Nanobody substitutions against a Rhodococcus acyltransferase

The target was an acyltransferase from Rhodococcus, possibly a single domain of it. The binder, a 120-residue nanobody, sat on a patch of strands and loops toward its C-terminus. All structures and binding effects described here were computed, and none were measured.

Target sequence: MPDSRRRSPKDFAVDTRIELANVLLRVPSAWFRNKLARSLLRWDIGTDVVVGRHTRVLDLGGLKTGSVVNIGHHAHLDARGGIEIGDKVDMAPYVSIFTVGHDPDSPTFAGTSKKTVIGNRVWLATGSSVAPGSVLEDGVVLGAKSVAHGRLEANGVYAGNPAKLLRYRADGAQEGLKPYRRFWI

Starting nanobody: QVQLQESGGGLVQPGGSLRLSCAASGLISGDNAMSWYRQAPGKERELVATTNSSGDYTQYADSVKGRFTISRDNAKNTVSLQMNSLKPEDTAVYYCNLLVLRGDSLDDYWGQGTQVTVSS

In silico complex, binder last:
Amino acid sequence: MPDSRRRSPKDFAVDTRIELANVLLRVPSAWFRNKLARSLLRWDIGTDVVVGRHTRVLDLGGLKTGSVVNIGHHAHLDARGGIEIGDKVDMAPYVSIFTVGHDPDSPTFAGTSKKTVIGNRVWLATGSSVAPGSVLEDGVVLGAKSVAHGRLEANGVYAGNPAKLLRYRADGAQEGLKPYRRFWI
Amino acid sequence: QVQLQESGGGLVQPGGSLRLSCAASGLISGDNAMSWYRQAPGKERELVATTNSSGDYTQYADSVKGRFTISRDNAKNTVSLQMNSLKPEDTAVYYCNLLVLRGDSLDDYWGQGTQVTVSS
């Protein structure tokens, strides 16, 4: 771009806000991180939502959750294409949720956004990942270090990359999930 | 340690049938899936059929739907693949796979493979 001498003021403001949010998400106060998410990040989150320490975000807004949601520490939340999370969801540490991918054959290599949906009573185990556009129906378990792609059927326990169905959960599993009540994590 | 042993491969005419079997030796402790994969010469290994821990859920590659049937006998720790209406493009080495989830441990076991050749 021979005539482009500088980035726009709007780009600078957005980038600065995202950077500030990511720095502040390292603060060891769970209350503060929750307030940050509702304000600076403009997330639409329900009651009793815990945002884990060192959660990394790539966008302002784009995340909607129900209530009683535990986002484990070191989560990676790519909400550029929209992330919806239901009620009574547990995300263990190091979980990644993606919403943008690329067609490797695209001449422009432009990104494509796909909303990623996590249902109610879902459990995402340590280090698992959710690919762009995935739909995890209510009650799904995604096993440790596993990768969800596409639609995962309700109450299924899935593992692997790509995740395969191993069995179904008992009815009523995780209905009694309680808010995670820690100060520093 | 789980070991997998395939059997039932061979040479068959187009339109014929074969039944592959895979026996798992050792303790299977945890949620799991048993699957059949195949690999033709010069091609990547592809999933053919998979079934869950109980055997009541199955999924098939589009190229084999209606012709192949996966089934599982948990009392004998075996998985079988009934292959009907075989075509030359089904020629491949067929591999048995067991994926086991134990808490935070995810283990992937493979058999040595059995050759299926469909040729007139």
């Amino acid at each position: 771009m021979p005539d482009s001498r500088r980035r726009s003021p709007k780009d600078f403001a957005v980038d600065t806000r995202i950077e500030l949010a990511n720095v502040l998400l390292r603060v060891p106060s769970a209350w503060f991180r929750n307030k940050l998410a509702r304000s600076l990040l403009r997330w639409d989150i329900g009651t009793d939502v815990v945002v884990g320490r060192h959660t990394r975000v790539l966008d302002l807004g784009g995340l909607k959750t129900g209530s009683v949601v535990n986002i484990g520490h070191h989560a990676h939340l790519d909400a550029r294409g929209g992330i919806e999370i239901g009620d009574k969801v547990d995300m263990a540490p190091y979980v990644s949720i993606f919403t943008v991918g690329h067609d490797p054959d695209s001449p422009t290599f432009a990104g494509t956004s796909k909303k990623t949906v996590i249902g109610n009573r879902v459990w995402l185990a340590t280090g698992s990942s959710v690919a762009p556009g995935s739909v995890l129906e209510d009650g799904v378990v995604l096993g440790a270090k596993s990768v969800a792609h596409g639609r995962l059927e309700a109450n299924g326990v899935y593992a692997g990359n790509p995740a395969k169905l191993l069995r179904y959960r008992a009815d009523g599993a995780q209905e009694g999930l309680k808010p995670y009540r820690r100060f520093w994590i | 340690q789980v070991q997998l042993q395939e059997s039932g491969g061979g040479l068959v005419q187009p339109g014929g049938s074969l039944r592959l079997s895979c026996a798992a030796s050792g303790l299977i402790s945890g949620d799991n899936a048993m699957s059949w994969y195949r690999q033709a010469p010069g091609k990547e290994r592809e999933l053919v059929a998979t079934t869950n821990s109980s055997g009541d859920y199955t999924q098939y590659a589009d190229s084999v739907k209606g012709r192949f049937t996966i089934s599982r006998d948990n009392a004998k720790n075996t998985v079988s693949l009934q292959m009907n209406s075989l075509k030359p493009e089904d020629t491949a080495v067929y591999y048995c796979n067991l994926l086991v989830l134990r808490g935070d441990s995810l283990d992937d076991y493979w058999g040595q493979g059995t050759q299926v050749t469909v040729s007139s």

Numbering runs sequentially along each chain rather than by an antibody scheme, so every residue numbered above 120 here is the target's. The site included strand residues A159 and K164 to R167, with loops around W123, A144 and G160. Each mutant was compared with the template, meaning the best design up to that point.

L106Y changed a CDR3 leucine that only grazed target A144, S146, A159 and G160. The variant was predicted to bind more strongly and became the template. The tyrosine packed against S146, A159 and G160, probably because a broad ring could cover these small residues better than leucine. Nearby, binder L99 gained contact with K164 and L166, while L101 lost G143 and A159.

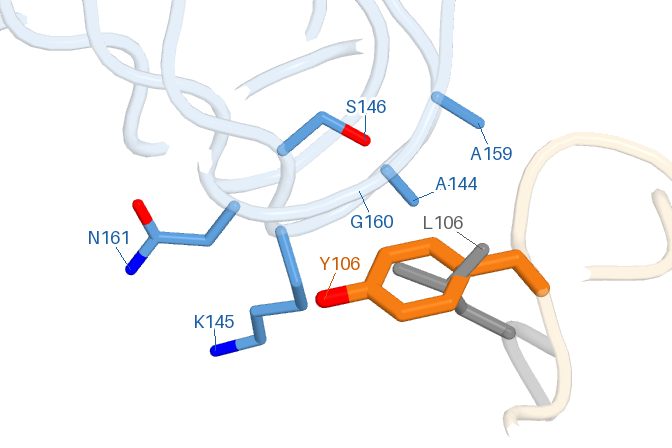
L106Y beside target S146, A159 and G160, with the old side chain gray, the new one orange and target residues blue. The close-ups each come from a single predicted structure, whose polar contacts are dashed; the discussion ignores those that don't recur across predictions.

L101Y+D104L altered two CDR3 residues: L101 rested on target L166, while D104 lay against W123 and A125 and shared a backbone hydrogen bond with A144. Introducing the pair sharply lowered predicted binding. No reliable pose emerged, and neither substitution could be singled out as the cause.

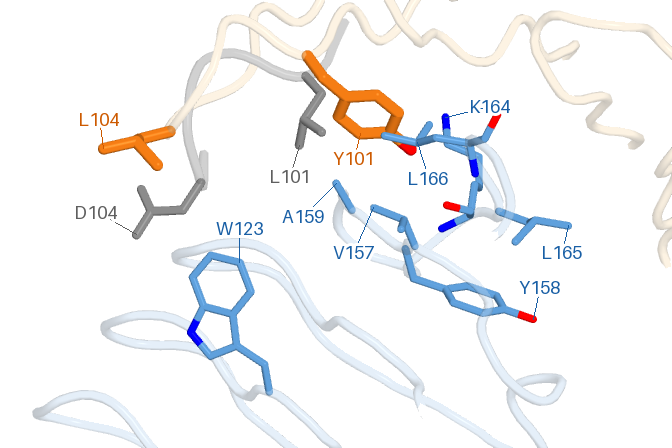
L101Y+D104L overlaid on the template's pose, near target W123, A159 and L166.

D31E+L99F changed the CDR1 aspartate that formed a salt bridge with target R167 and the CDR3 leucine that touched A159, K164 and L166. Upon these substitutions, the modelled complex formed far less readily, with no dependable pose. The ring may have crowded the strand, or the longer acid may have fitted R167 poorly.

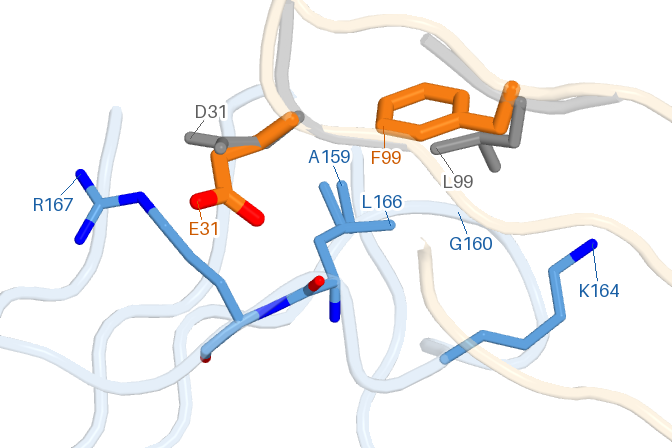
D31E+L99F overlaid on the template's pose, near target A159, K164, L166 and R167.

S35W replaced a CDR1 serine that hydrogen-bonded to target K164. With it, the predicted association deteriorated severely. The mutant could not be placed with confidence, suggesting that there was no room for tryptophan beside the lysine.

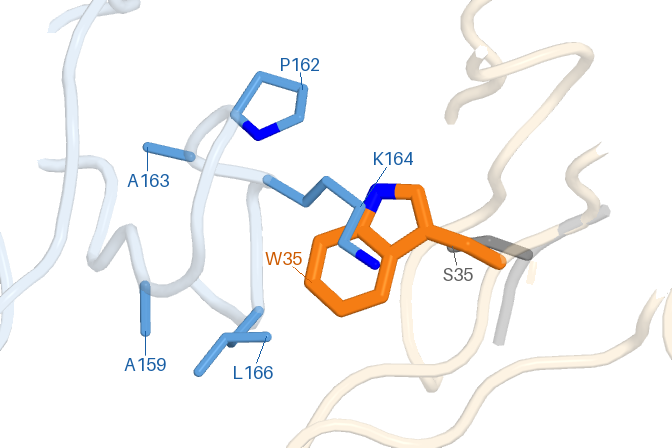
S35W overlaid on the template's pose, near target P162, K164 and L166.

N32G removed a CDR1 side chain that lightly brushed target L166. Per the model, binding moved downward. Glycine kept the same faint contact, so the contacts did not explain the loss, though a more flexible loop might.

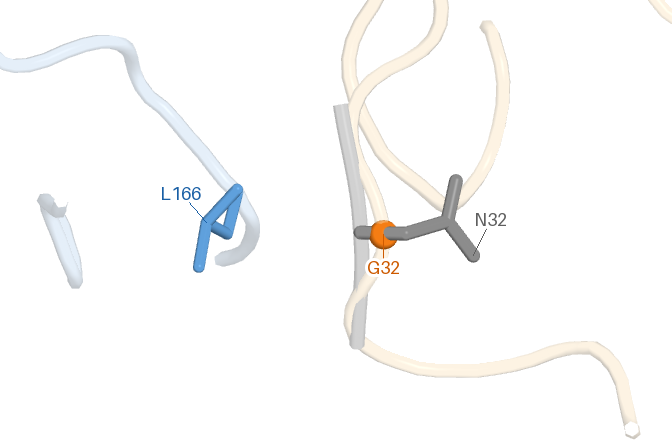
N32G beside target L166.

S53N+L101W changed a CDR2 serine that, in this template, only skimmed target L166, and the CDR3 leucine resting on that same residue. The mutant was predicted to roughly match the template and was not kept. N53 made a backbone hydrogen bond with L166, and W101 spread over V141, G143, V157, A159 and L166. A large ring apparently fitted there, but the pair's wider contact brought no clear advantage.

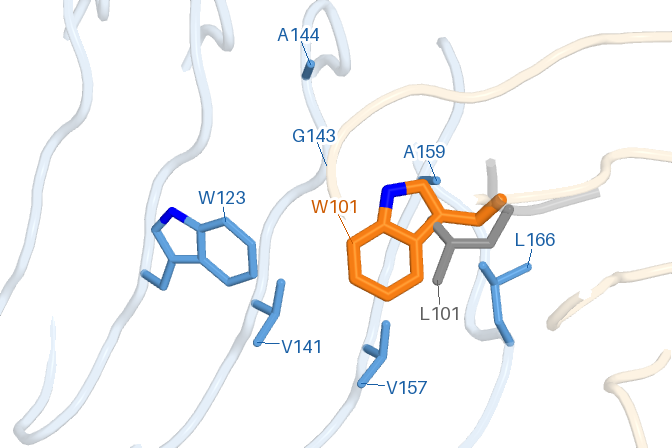
L101W among target V141, G143, V157, A159 and L166.

Y57H+D104E replaced a CDR2 tyrosine lying against target E153 and L165, and the CDR3 aspartate that touched W123, A125 and the A144 backbone. This variant was expected to bind more strongly and became the template. H57 still packed on L165, and E104 kept W123 and the backbone bond to A144. Histidine may have suited the acidic E153, to which it hydrogen-bonded in later models, but the gain could not be assigned to either substitution alone.

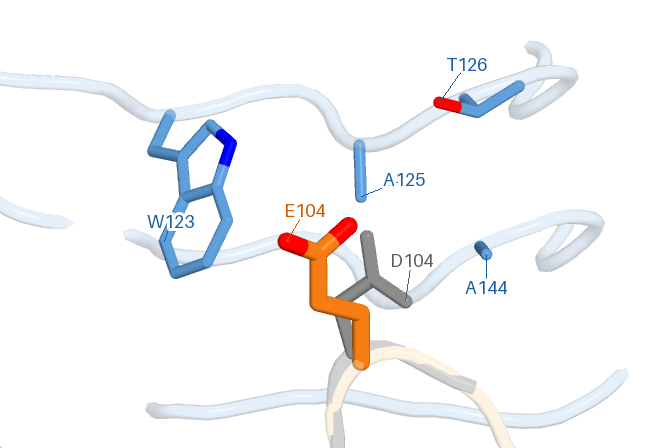
D104E beside target W123, A125 and A144.

N52Y replaced a CDR2 asparagine that sat against target L166. Introducing it cut predicted binding drastically and left no trustworthy pose. The ring was probably too large for a position so close to the target strand.

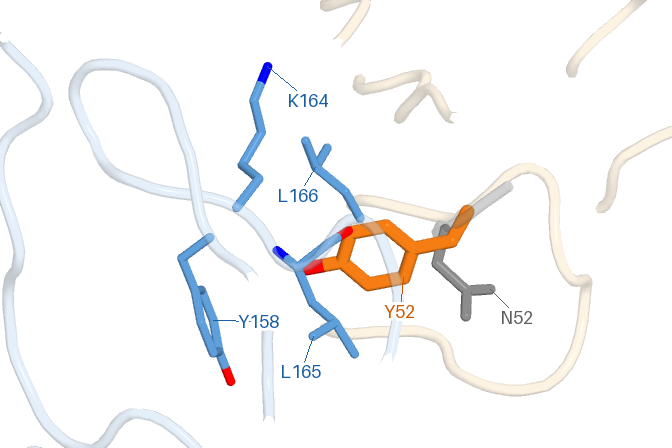
N52Y overlaid on the template's pose, near target K164, L165 and L166.

S35Y+Y106I changed the serine bonded to target K164 and the tyrosine covering S146, A159 and G160. Upon this change, the computed complex formed much less readily, and its pose was uncertain. Bulk at 35 was a plausible cause, as with S35W, but so was losing the ring at 106.

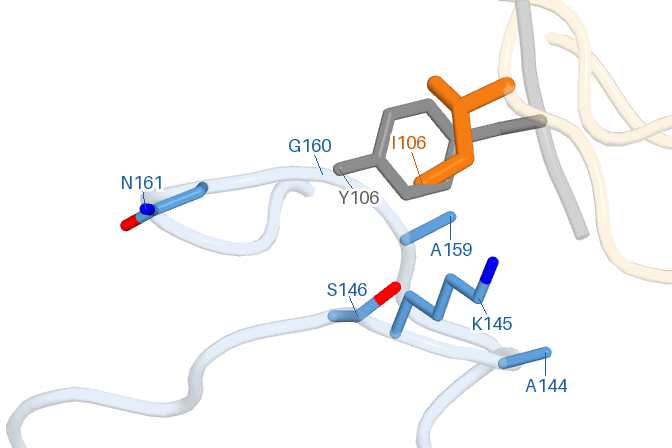
Y106I near target S146, A159 and G160.

L99T replaced the CDR3 leucine in contact with target A159, K164 and L166. With it, the modelled association improved, and the mutant became the template. Threonine both packed against K164 and hydrogen-bonded to it, so a small hydroxyl-bearing residue likely suited the lysine better than a purely hydrophobic one. Elsewhere in the binder, S35 lost its bond to K164, N52 gained contact with L165, and S105 bonded to the A144 backbone.

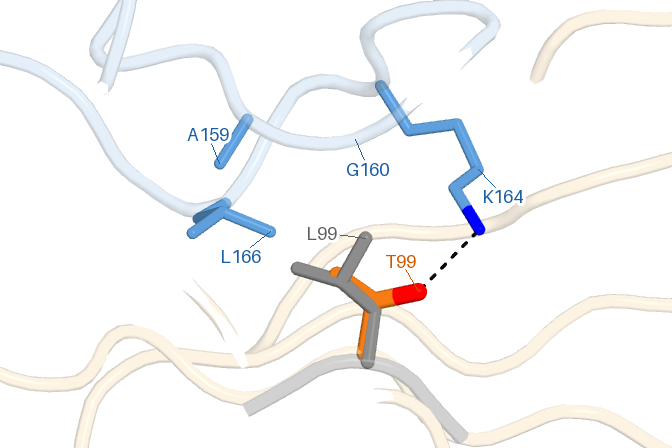
L99T beside target A159, K164 and L166.

T99E put an acid in place of the threonine that touched and bonded to target K164. Per the model, binding fell steeply, and no convincing pose remained. Although glutamate complements lysine in charge, it was perhaps too long, or too costly to bury, in this spot.

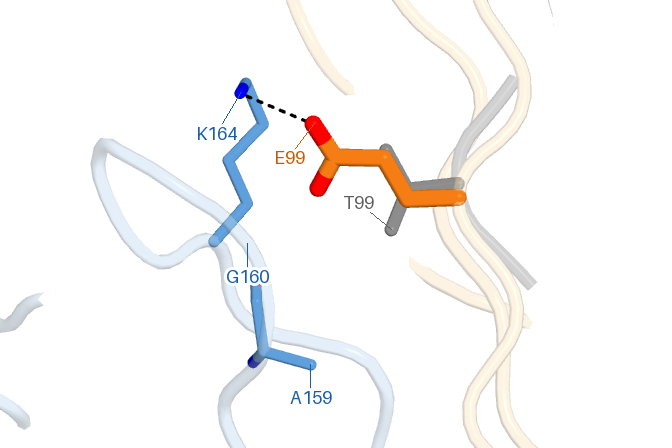
T99E near target A159, G160 and K164.

S29Y changed a CDR1 serine with no stable target contact. The mutant was predicted to bind about as well as the template, which was retained. The tyrosine found no lasting contact either, presumably because the position lay outside the interface.

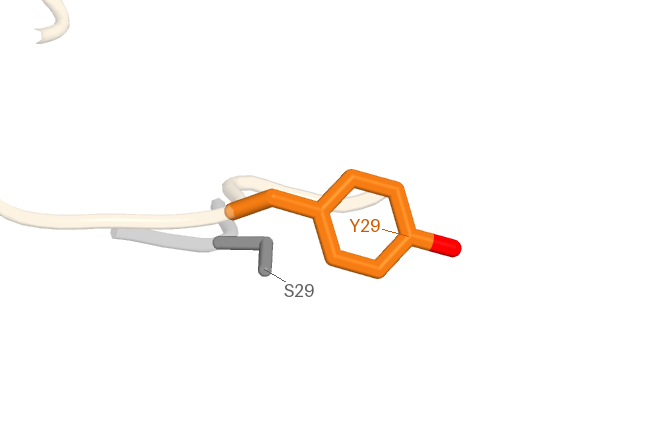
S29Y, with no target residue close enough to be drawn.

D108F replaced a CDR3 aspartate in marginal contact with target K164. The variant was expected to bind far more weakly, even though phenylalanine packed on G160 and binder A33 reached K164. Losing a negative charge near the lysine may have outweighed the added packing.

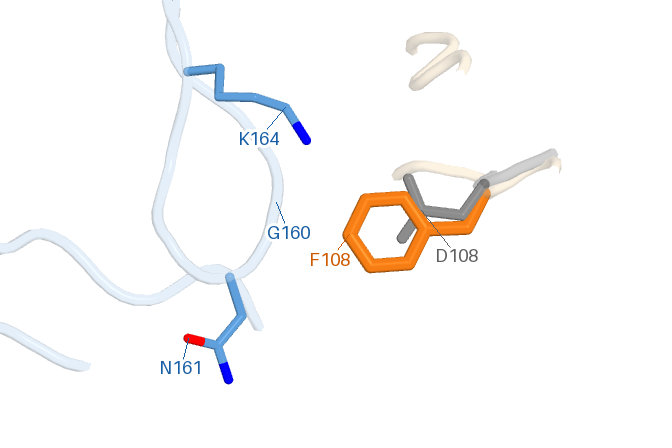
D108F near target G160, N161 and K164.

N52Q lengthened the asparagine lying against target L165 and L166 by one methylene. Introducing it lowered predicted binding greatly. Glutamine still touched L166 and bonded to the L165 backbone, but binder S53 lost both hydrogen bonds to the L166 backbone. In the framework, L47 lost K164, while Y37 gained contacts with P162 and K164. The extra length seemed to have pushed CDR2 off its pairing with the strand.

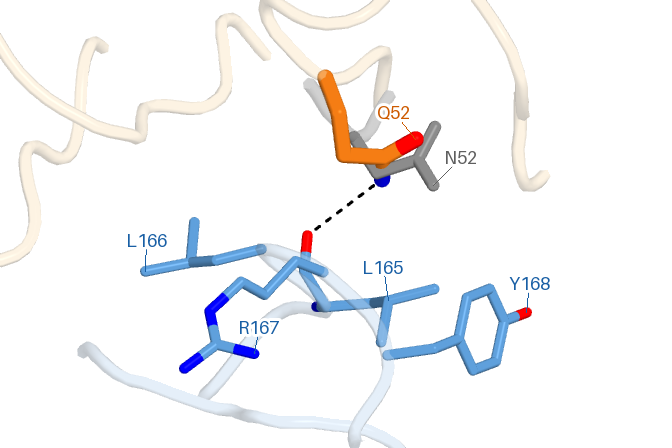
N52Q beside target L165, L166 and R167.

S35T added a methyl group to the serine that by then only brushed target K164. Upon this substitution, the modelled complex formed about as readily, and the template stayed. Threonine packed against K164, suggesting room for a methyl group but little benefit from it.

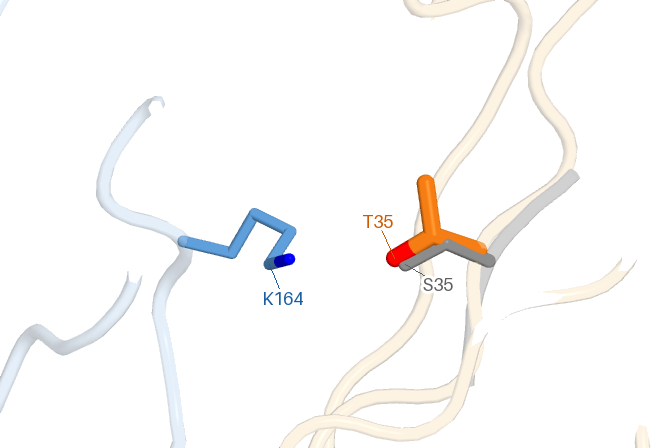
S35T beside target K164.

S29Y+N52D changed the noncontacting CDR1 serine and the asparagine against target L165 and L166. With the pair, the predicted association held, and the template was unchanged. Y29 again made no steady contact, and D52 kept both leucine contacts. Binder D31 gained L166, while H57 gained Y168 and lost its hydrogen bond to E153. Since S29Y alone had been neutral, aspartate was probably tolerated because it matches asparagine in size and shape.

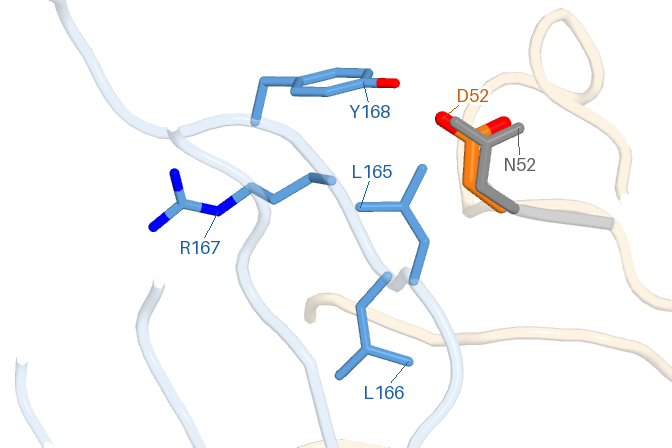
N52D beside target L165, L166 and R167.

N97Y replaced a CDR3 asparagine that hydrogen-bonded to target K164. Per the model, binding dropped a long way. Tyrosine packed on the lysine without that bond, T99 lost its own bond to it, and binder L47 and T50 lost contact with it. The ring likely disrupted the arrangement around K164, and new packing by D31, Y37 and H57 did not compensate.

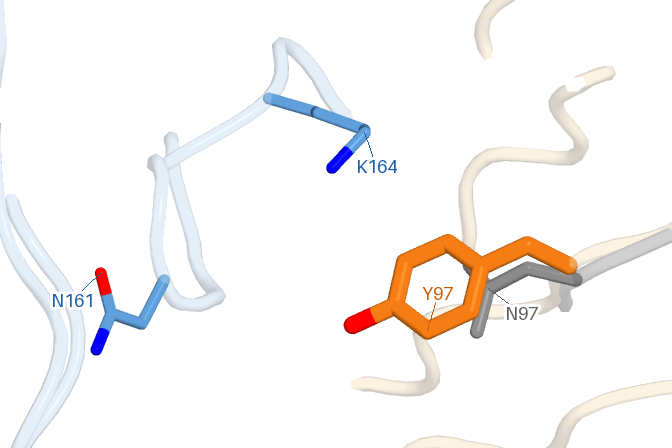
N97Y beside target N161 and K164.

N52K put a long, positive side chain in place of the asparagine against target L165 and L166. The template was predicted to be much the better binder, and the mutant had no credible pose. Length was the likely problem, as with glutamine, and repulsion from nearby target R167 may have added to it.

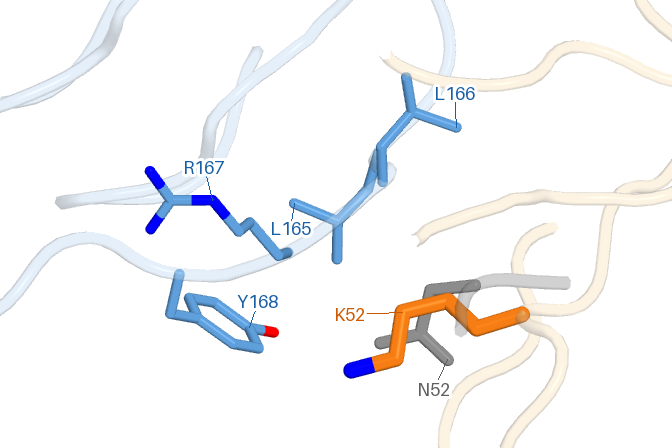
N52K near target L165, L166 and R167.

The best design overall carried Y57H+L99T+D104E+Y106, the last of these from L106Y. It was predicted to bind far better than the starting nanobody, with moderate confidence in the modelled interface.

Final nanobody: QVQLQESGGGLVQPGGSLRLSCAASGLISGDNAMSWYRQAPGKERELVATTNSSGDHTQYADSVKGRFTISRDNAKNTVSLQMNSLKPEDTAVYYCNLTVLRGESYDDYWGQGTQVTVSS

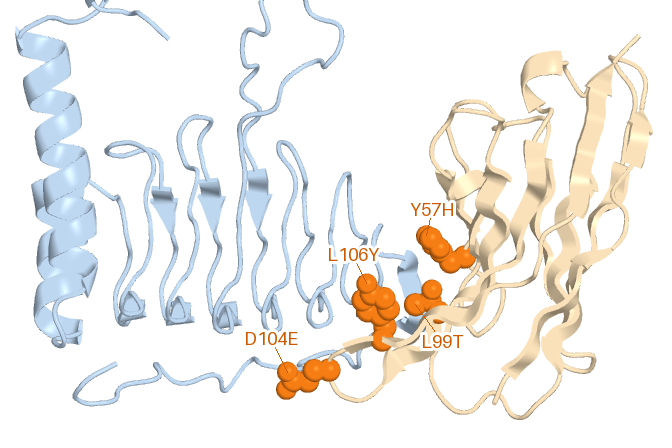
The final complex, with the target pale blue, the binder pale orange and side chains that differ from the start as orange spheres.

The predictions favored a close, polar fit around target K164, with hydrogen bonds from binder Y37, N97 and T99 and packing from L47 and T50. They favored threonine at 99, asparagine at 97, serine or threonine at 35, and keeping the nearby D108. Along target L165 to R167, they favored a short asparagine or aspartate at 52, intact hydrogen bonds from S53 to the L166 backbone, L101 against L166, and D31 paired with R167. On the loop side, they favored tyrosine at 106 over S146, A159 and G160. H57 by E153 and L165, and E104 by W123 and A144, were supported only as a pair.

The changes to avoid, on these predictions, were aromatic rings around K164 at 35, 97 or 108, glutamate at 99, longer or bulkier residues at 52, and glycine at 32. Added contact alone, or an opposite charge on too long a side chain, did not appear to be enough for this target.